User: What surface of the target, a toxin from Alphaproteobacteria, does this antibody Fv cover?
Target sequence: MNYRLSAKAEADLIQIYIDGVQDFGVAQAETYQDKIDQTIELIAENPEMARLRDEITPPVRIHPVHAHVIIYLVDDNRMVRILRVRHGRENWPENPIG
Starting design: VH: QVQLVQSGAEVKKPGSSVKVSCKASGGTFYGRAISWVRQAPGQGLEWMGWIIPDRGKTNYAQKFQGRVIITADESSNTAYMELNSLKSEDTAVYYCAKTSRRVYELGGRYYFGPFDIWGQGTMVTVSS VL: DIVLTQTPLSLPVSLGDQASISCRSSQSFSNIIYYLQLHWYLQKPGQSPKLLIYKVLLRASGVPDRFSGSGSGTDFTLKISRVEAEDLGVYFCSQTSENPRITFGAGTKLELK

This is the structural model for those sequences.
């Protein structure tokens, strides 16, 4: 059971960490990063737990974690691909991958 | 509970090679870095190199470039360090260590946390 | 490579003393993410190194609060408020911020007078 982060998702996670350090301190940022990691691992264990959102273009799967949403797909080889980690208040439904 | 278990002590002659293994139990190498660090008797810690297995990336300390090969087999959760052309000054305890936190890549750089899980060490003695 | 210079190399103490160990880097860590990549390890006699403090100031799991880390720029410090017998050993600072290479300080031996 494997997953892969896109380059944009890795950049998202780094920026979330930097912002968390600035806003809440290093300890809080570490805890938040751990929760995101645990959620990604849960997704990798249960790839289809979130439904495919056909109303979004392109269709994606969404899983919330605190103030953020993990945007992902399951490819033809059953690999979970984490595409973005966006803030829930962003307008991610209009451009979920960009 | 992640543990790193290393292969047993070895006695080698100068000019030969050694390959030390490091097996993870209770955890995964995916997205993590594994480092090899040695300690000569009575000396400090000397970093030899790291591998990020799922990215196929390695990096070696300049002192060991050309003599060390670090590999990993994700299916067996085992990392390896091979040191060639052994000399008596290579007599040391060789440790593997891994990160608990995932490695991130941004702008061609790798960001990873501390090596917080260490193997028990493998004594390699090089004597004629 | 970043050179980490530890002082002192040997620190004789009595139990109950406060101890302070310095780690100076040859280069300033120039942004917040790099600043957070300095770590401290304790190696007790006959044992593997164990992570003590990471990212300058965070205690690893199970590390007592008598241990604290501080510092910025090129100067970093590990303090022990009251030395106990289990604290004896060699302390190493380490950095993981210089991509791709990792370095260790030479070590500070904390030992009884």
């Amino acid at each position: 059971m494997n997953y892969r982060l896109s380059a944009k998702a890795e950049a998202d996670l780094i920026q979330i960490y930097i912002d968390g350090v600035q806003d809440f301190g290093v300890a809080q940022a570490e805890t938040y990063q751990d929760k995101i990691d645990q959620t990604i691992e849960l997704i990798a264990e249960n790839p289809e737990m979130a439904r495919l959102r056909d109303e979004i273009t392109p269709p994606v799967r969404i899983h919330p974690v605190h103030a953020h949403v993990i945007i992902y797909l399951v490819d033809d080889n059953r690999m979970v691909r984490i595409l973005r980690v966006r803030h829930g208040r962003e307008n991610w439904p209009e451009n979920p991958i960009g | 509970q992640v543990q790193l278990v290393q292969s047993g002590a070895e006695v080698k002659k100068p000019g030969s090679s050694v390959k030390v293994s490091c097996k993870a139990s209770g955890g995964t190498f995916y997205g993590r870095a594994i480092s090899w660090v040695r300690q000569a008797p009575g000396q400090g810690l000397e970093w030899m190199g790291w591998i990020i297995p799922d990215r196929g990336k390695t990096n070696y300390a300049q002192k060991f470039q050309g003599r060390v090969i670090i590999t990993a087999d994700e299916s067996s959760n085992t990392a390896y360090m091979e040191l060639n052309s052994l000399k008596s000054e290579d007599t040391a305890v060789y440790y593997c260590a891994k990160t608990s936190r995932r490695v991130y890549e941004l702008g061609g750089r790798y960001y990873f946390g501390p090596f917080d899980i260490w193997g028990q060490g493998t004594m390699v003695t090089v004597s004629s | 490579d970043i050179v980490l210079t530890q002082t002192p190399l040997s620190l004789p103490v009595s139990l109950g003393d406060q101890a302070s160990i310095s780690c100076r880097s040859s280069q300033s860590f120039s942004n917040i993410i790099y600043y957070l990549q300095l770590h401290w390890y304790l190696q007790k006699p006959g044992q593997s190194p164990k992570l003590l403090i990471y990212k300058v100031l965070l205690r690893a799991s199970g590390v007592p609060d008598r241990f604290s880390g501080s510092g910025s720029g090129t100067d970093f410090t590990l303090k022990i408020s009251r030395v106990e017998a289990e604290d004896l050993g060699v302390y190493f600072c380490s950095q993981t911020s210089e991509n791709p290479r990792i370095t260790f300080g030479a070590g500070t031996k904390l030992e009884l007078k």

Advisor: It covers a strand at target N2 to L5 and helical surface from E10 to I40, mixing hydrophobic and acidic side chains. Numbering runs sequentially along each chain. All structures and outcomes here come from computation, not experiment.

User: Heavy R102 packs against target L5 and pairs with D37, light L58 rests on target V26 and A27, and light L36 has no steady contact. Are heavy R102K with light L36T and L58F expected to increase affinity?

Advisor: No, a large decrease is expected, and the mutant has no reliable docked position. Lysine keeps the charge but lacks arginine's broad hydrogen-bonding tip, which may matter, though any of the three mutations could be responsible.

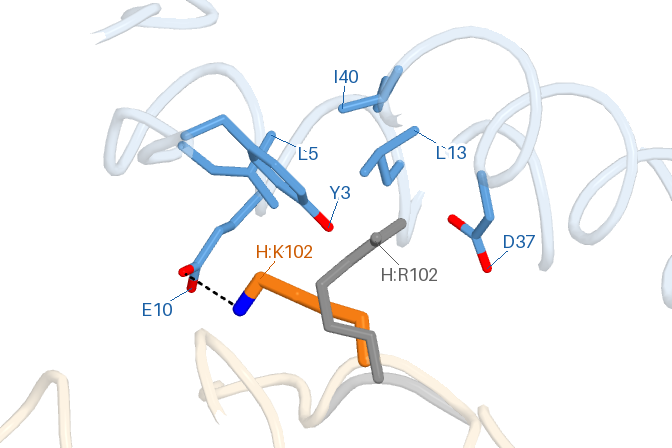
Heavy R102K near target L5 and D37, with the old side chain gray, the new one orange and target residues blue, as in all close-ups. Throughout, dashed lines are the polar contacts of just the one model drawn; the text goes by what most predictions agree on, which may be fewer bonds.

User: Heavy Y30 packs on target Y3 and R4, hydrogen-bonding to R4 and the Y3 backbone. How would heavy Y30Q with light L58V change engagement?

Advisor: Predicted engagement weakens. Glutamine keeps the backbone bond and touches target N2, but loses the packing on Y3 and R4 and the bond to R4. Valine retains leucine's partners, so the missing ring is the likelier cause.

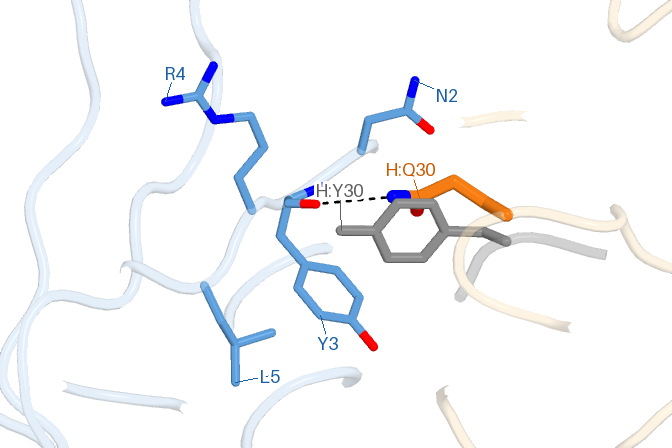
Heavy Y30Q beside target N2, Y3, R4 and L5.

User: Heavy Y104 lies against target L13 and I14 and hydrogen-bonds to D37. After heavy Y104E and R102K, does the binder attach better?

Advisor: No, it is predicted to attach far less well, with no dependable placement. Glutamate probably suits neither the hydrophobic patch nor the nearby acid, though R102K shares suspicion.

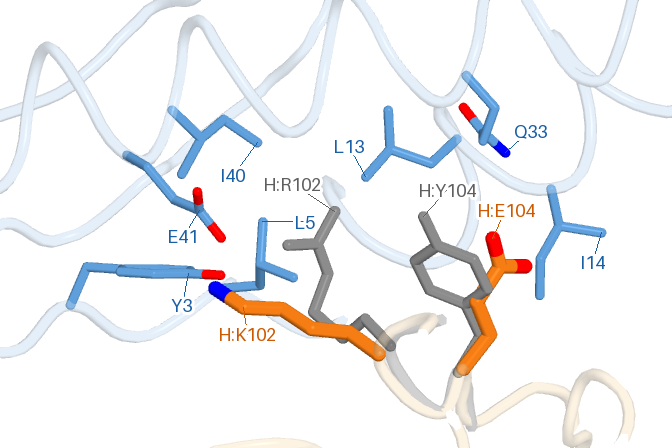
Heavy Y104E and R102K laid onto the earlier design's pose, near target L5, L13 and I14.

User: At positions already discussed, is heavy Y104T with light L58P likely to gain or lose affinity?

Advisor: It is predicted to lose affinity, and its docking is uncertain. Threonine is probably too short to replace the ring, while proline may distort the light-chain loop.

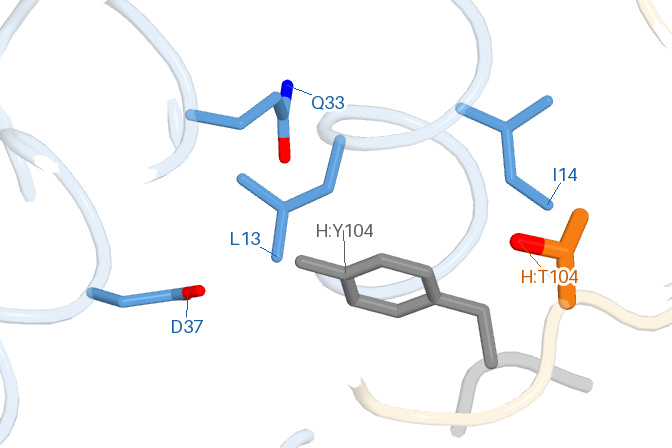
Heavy Y104T with target L13, I14, Q33 and D37.

User: Heavy R55 forms a salt bridge with target E10. Should heavy R55N with Y104N raise affinity?

Advisor: No, a large drop is expected, and no convincing complex emerges. The mutations remove a positive charge and an aromatic surface together, so their costs cannot be separated.

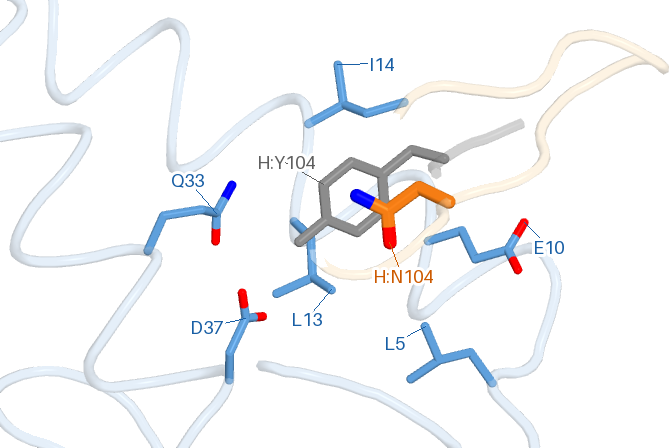
Heavy Y104N among target E10, L13, I14 and D37.

User: Neither heavy R109 nor light L36 touches the target steadily. What do heavy R109L and light L36V do to engagement?

Advisor: They strengthen it in the prediction, and this becomes the best design so far. Neither new residue makes steady contact, but light I33 now packs on target I18, and light Y35 on target V26. The loops may settle differently, although neither mutation can be credited alone.

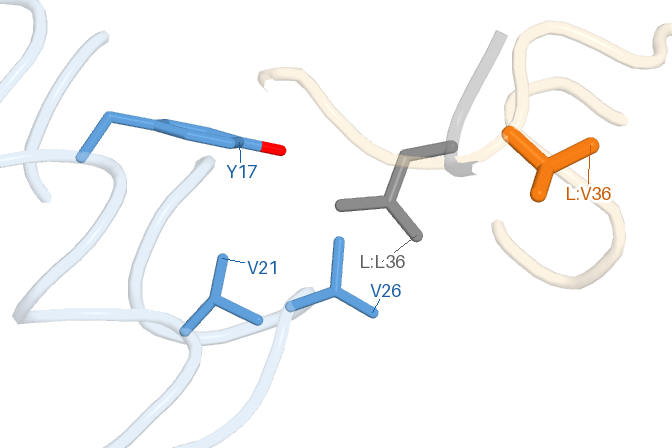
Light L36V with target Y17, V21 and V26.

User: In that design, heavy R101 pairs with target E30 and D34 and hydrogen-bonds to Q33 and the E30 backbone. Does attachment improve with heavy R101I, heavy R55Y and light I33L, which also replace the partners of target E10 and I18?

Advisor: No, modelled attachment is much poorer, with no trustworthy pose. Removing two arginines from an acidic surface is the likely problem, especially as isoleucine cannot supply R101's polar network.

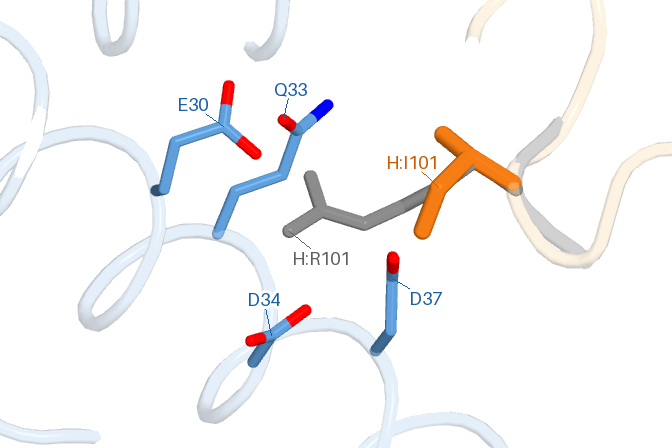
Heavy R101I laid onto the earlier design's pose, facing target E30, Q33, D34 and D37.

User: Heavy R102 now also hydrogen-bonds to target Y3, and light Y34 packs against target I14 and Y17. Would heavy R102P with light Y34R gain or lose affinity?

Advisor: A large loss is predicted, and the binder finds no clear position. Proline removes the charge and constrains the backbone, while arginine brings charge to a hydrophobic patch. Either could hurt.

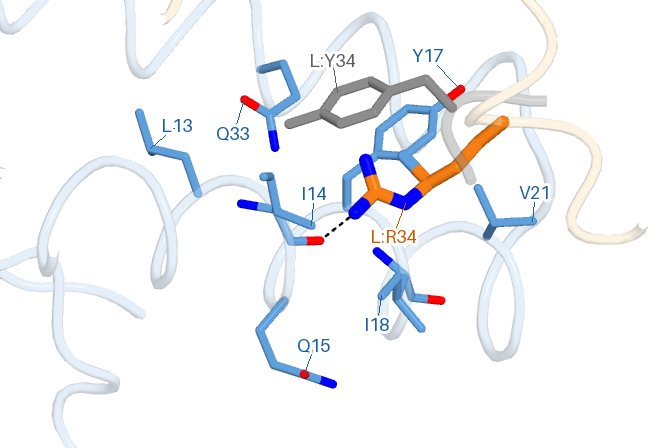
Light Y34R near target I14, Y17 and I18.

User: Heavy E105 only grazes target E10 and I14, while light L58 now reaches target E30 too. Is higher affinity expected from heavy R102W and E105Y with light L58G?

Advisor: No, much lower affinity is expected, without a settled pose. Tryptophan offers bulk but cannot form a salt bridge with target D37, and glycine gives up leucine's packing, so several causes are plausible.

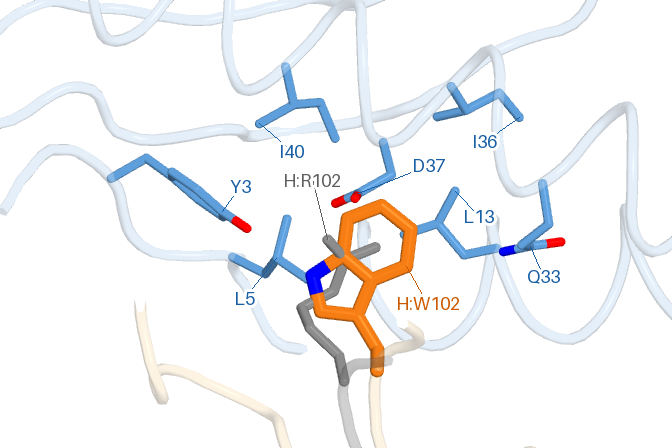
Heavy R102W with target Y3, L5, D37 and I40.

User: How would heavy R102S with light L58F, two familiar positions, affect engagement?

Advisor: Computed engagement weakens sharply, and docking is again unreliable. Serine probably cannot span target Y3, L5 and D37, though phenylalanine may also fit poorly.

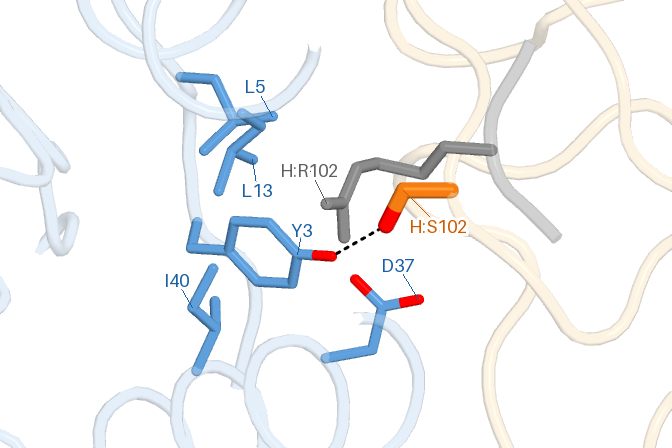
Heavy R102S near target Y3, L5 and D37.

User: Heavy T28 brushes target N2, and heavy L106 packs on target I14. Does the binder hold better with heavy T28S and L106F?

Advisor: No, it is predicted to hold about as before, so neither mutation is kept. Serine loses the faint contact, and phenylalanine still meets I14. The extra bulk apparently adds little.

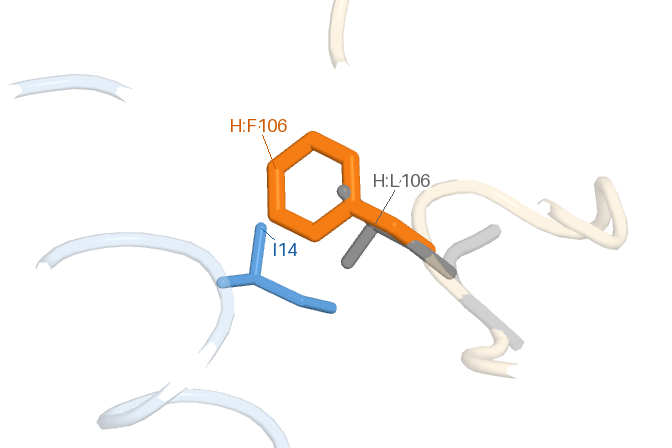
Heavy L106F beside target I14.

User: Heavy R32 now only skims target Y3 and E41, and light L57 rests on target V26. Is affinity likely to rise or fall with heavy R32I, heavy R102G and light L57I?

Advisor: It is predicted to fall steeply, leaving no credible pose. Glycine removes the whole side chain that reached target Y3, L5 and D37, making it the leading suspect.

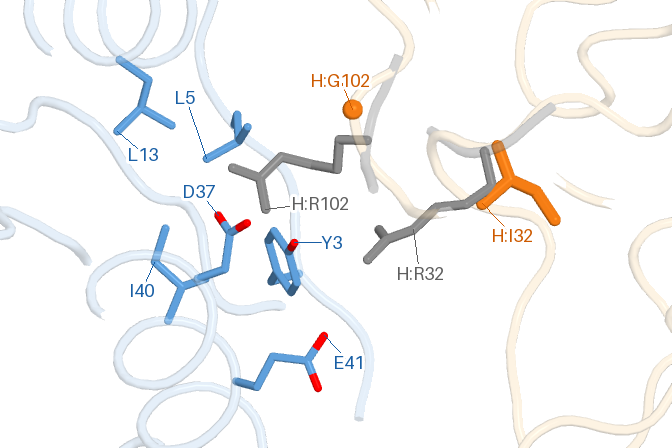
Heavy R102G and R32I with target Y3, L5, D37 and E41.

User: Heavy G113 makes no steady contact. Is heavy G113S with R32I expected to increase affinity?

Advisor: Yes, an increase is expected, making this the best design so far. Neither new residue contacts the target steadily. Heavy R101 gains a salt bridge to target D37 but loses its bond to Q33, while light Y54 gains packing on target E30 and light L58 leaves V26. The benefit seems indirect, and R32I alone is unlikely to explain the previous mutant's loss.

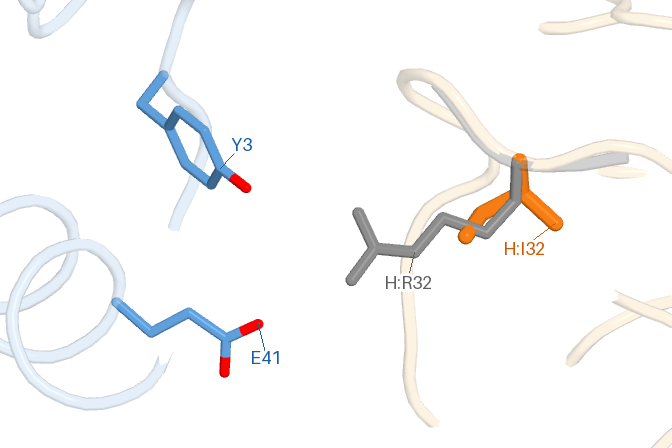
Heavy R32I with target Y3 and E41.

User: Here heavy Y104 packs on target I14 and hydrogen-bonds to Q33, while heavy E105 just brushes I14. How would heavy Y104D and E105T alter engagement?

Advisor: Predicted engagement is far weaker, with no reliable placement. Like the other polar replacements tried at heavy 104, aspartate probably cannot cover the hydrophobic surface as the ring does.

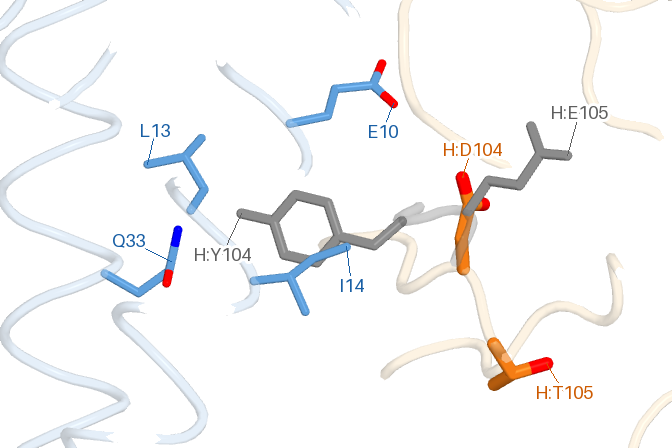
Heavy Y104D and E105T laid onto the earlier design's pose, near target E10, L13, I14 and Q33.

User: Heavy Y30 packs on target Y3 and R4 and now bonds to the L5 backbone. Heavy T28 has no steady contact, and light L57 touches target V26. Is attachment better after heavy T28I, heavy Y30F and light L57P?

Advisor: No, it is predicted to be much worse. Phenylalanine keeps the packing but loses the hydrogen bond, proline leaves V26, and isoleucine adds no contact. Heavy R102 loses its salt bridge to target D37, although heavy Y104 gains a bond there and light L58 regains V26. The tyrosine hydroxyl may matter, but proline could also disturb the fit.

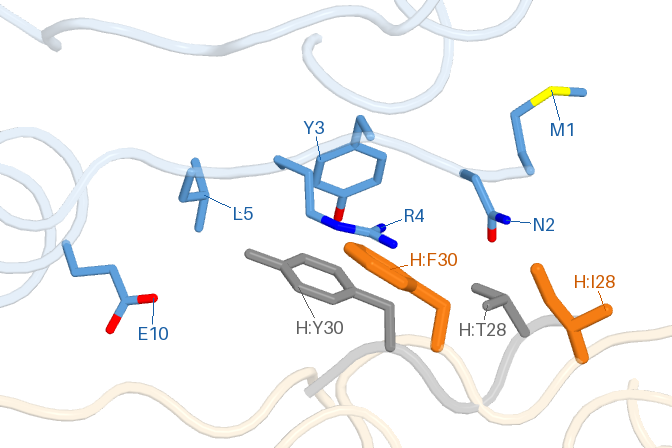
Heavy Y30F and T28I along target N2, Y3, R4 and L5.

User: Light Y35 and L57 both pack on target V26, while heavy P53 has no steady contact. Would heavy P53A with light Y35G and L57S gain or lose affinity?

Advisor: A gain is predicted, so all three are kept. None of the new residues makes steady contact, and heavy R55 loses its salt bridge to target E10. However, heavy T28 hydrogen-bonds to target N2, heavy E74 pairs with target R4, and light I33 packs on target I14. Smaller side chains may let the binder shift toward the strand.

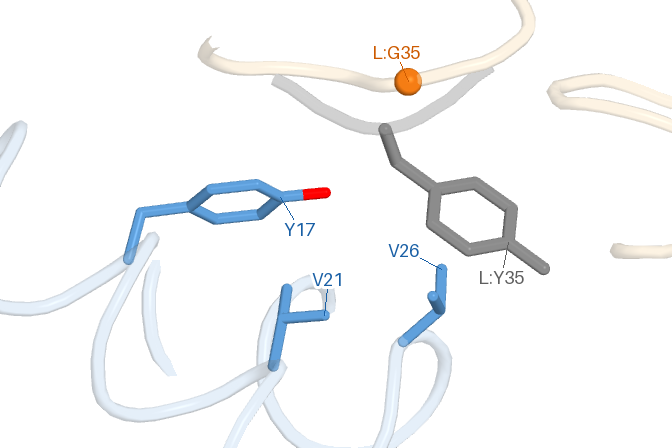
Light Y35G with target Y17, V21 and V26.

User: Which design is best overall?

Advisor: That last mutant, which has a confidently modelled interface and is predicted to bind far better than the start. It carries heavy R32I, P53A, R109L and G113S, and light Y35G, L36V and L57S.
Final design: VH: QVQLVQSGAEVKKPGSSVKVSCKASGGTFYGIAISWVRQAPGQGLEWMGWIIADRGKTNYAQKFQGRVIITADESSNTAYMELNSLKSEDTAVYYCAKTSRRVYELGGLYYFSPFDIWGQGTMVTVSS VL: DIVLTQTPLSLPVSLGDQASISCRSSQSFSNIIYGVQLHWYLQKPGQSPKLLIYKVSLRASGVPDRFSGSGSGTDFTLKISRVEAEDLGVYFCSQTSENPRITFGAGTKLELK

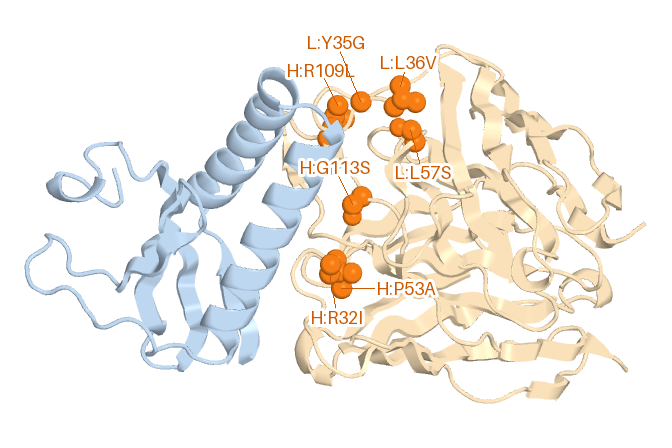
The final complex, with the target pale blue, the binder pale orange and side chains that differ from the start as orange spheres.

User: What does this target want from a binder?

Advisor: The predictions favor arginine at heavy 101 for target E30, D34 and D37, and at heavy 102 for target Y3, L5 and D37. They favor tyrosine, which combines packing with hydrogen bonding, at heavy 30 along the strand and at heavy 104 over target L13 and I14. Light I33, Y34 and L58 add packing on target I14, Y17 and A27, while light K55 bonds to target Y17 and E30.

They disfavor replacing those two arginines, even with lysine at heavy 102, or trading those tyrosines for non-aromatic polar residues. Contact with target V26 and the salt bridge to E10 appear dispensable. The gains come from mutations whose new side chains make no steady target contact, and since every mutant combines mutations, each single-position preference remains an inference.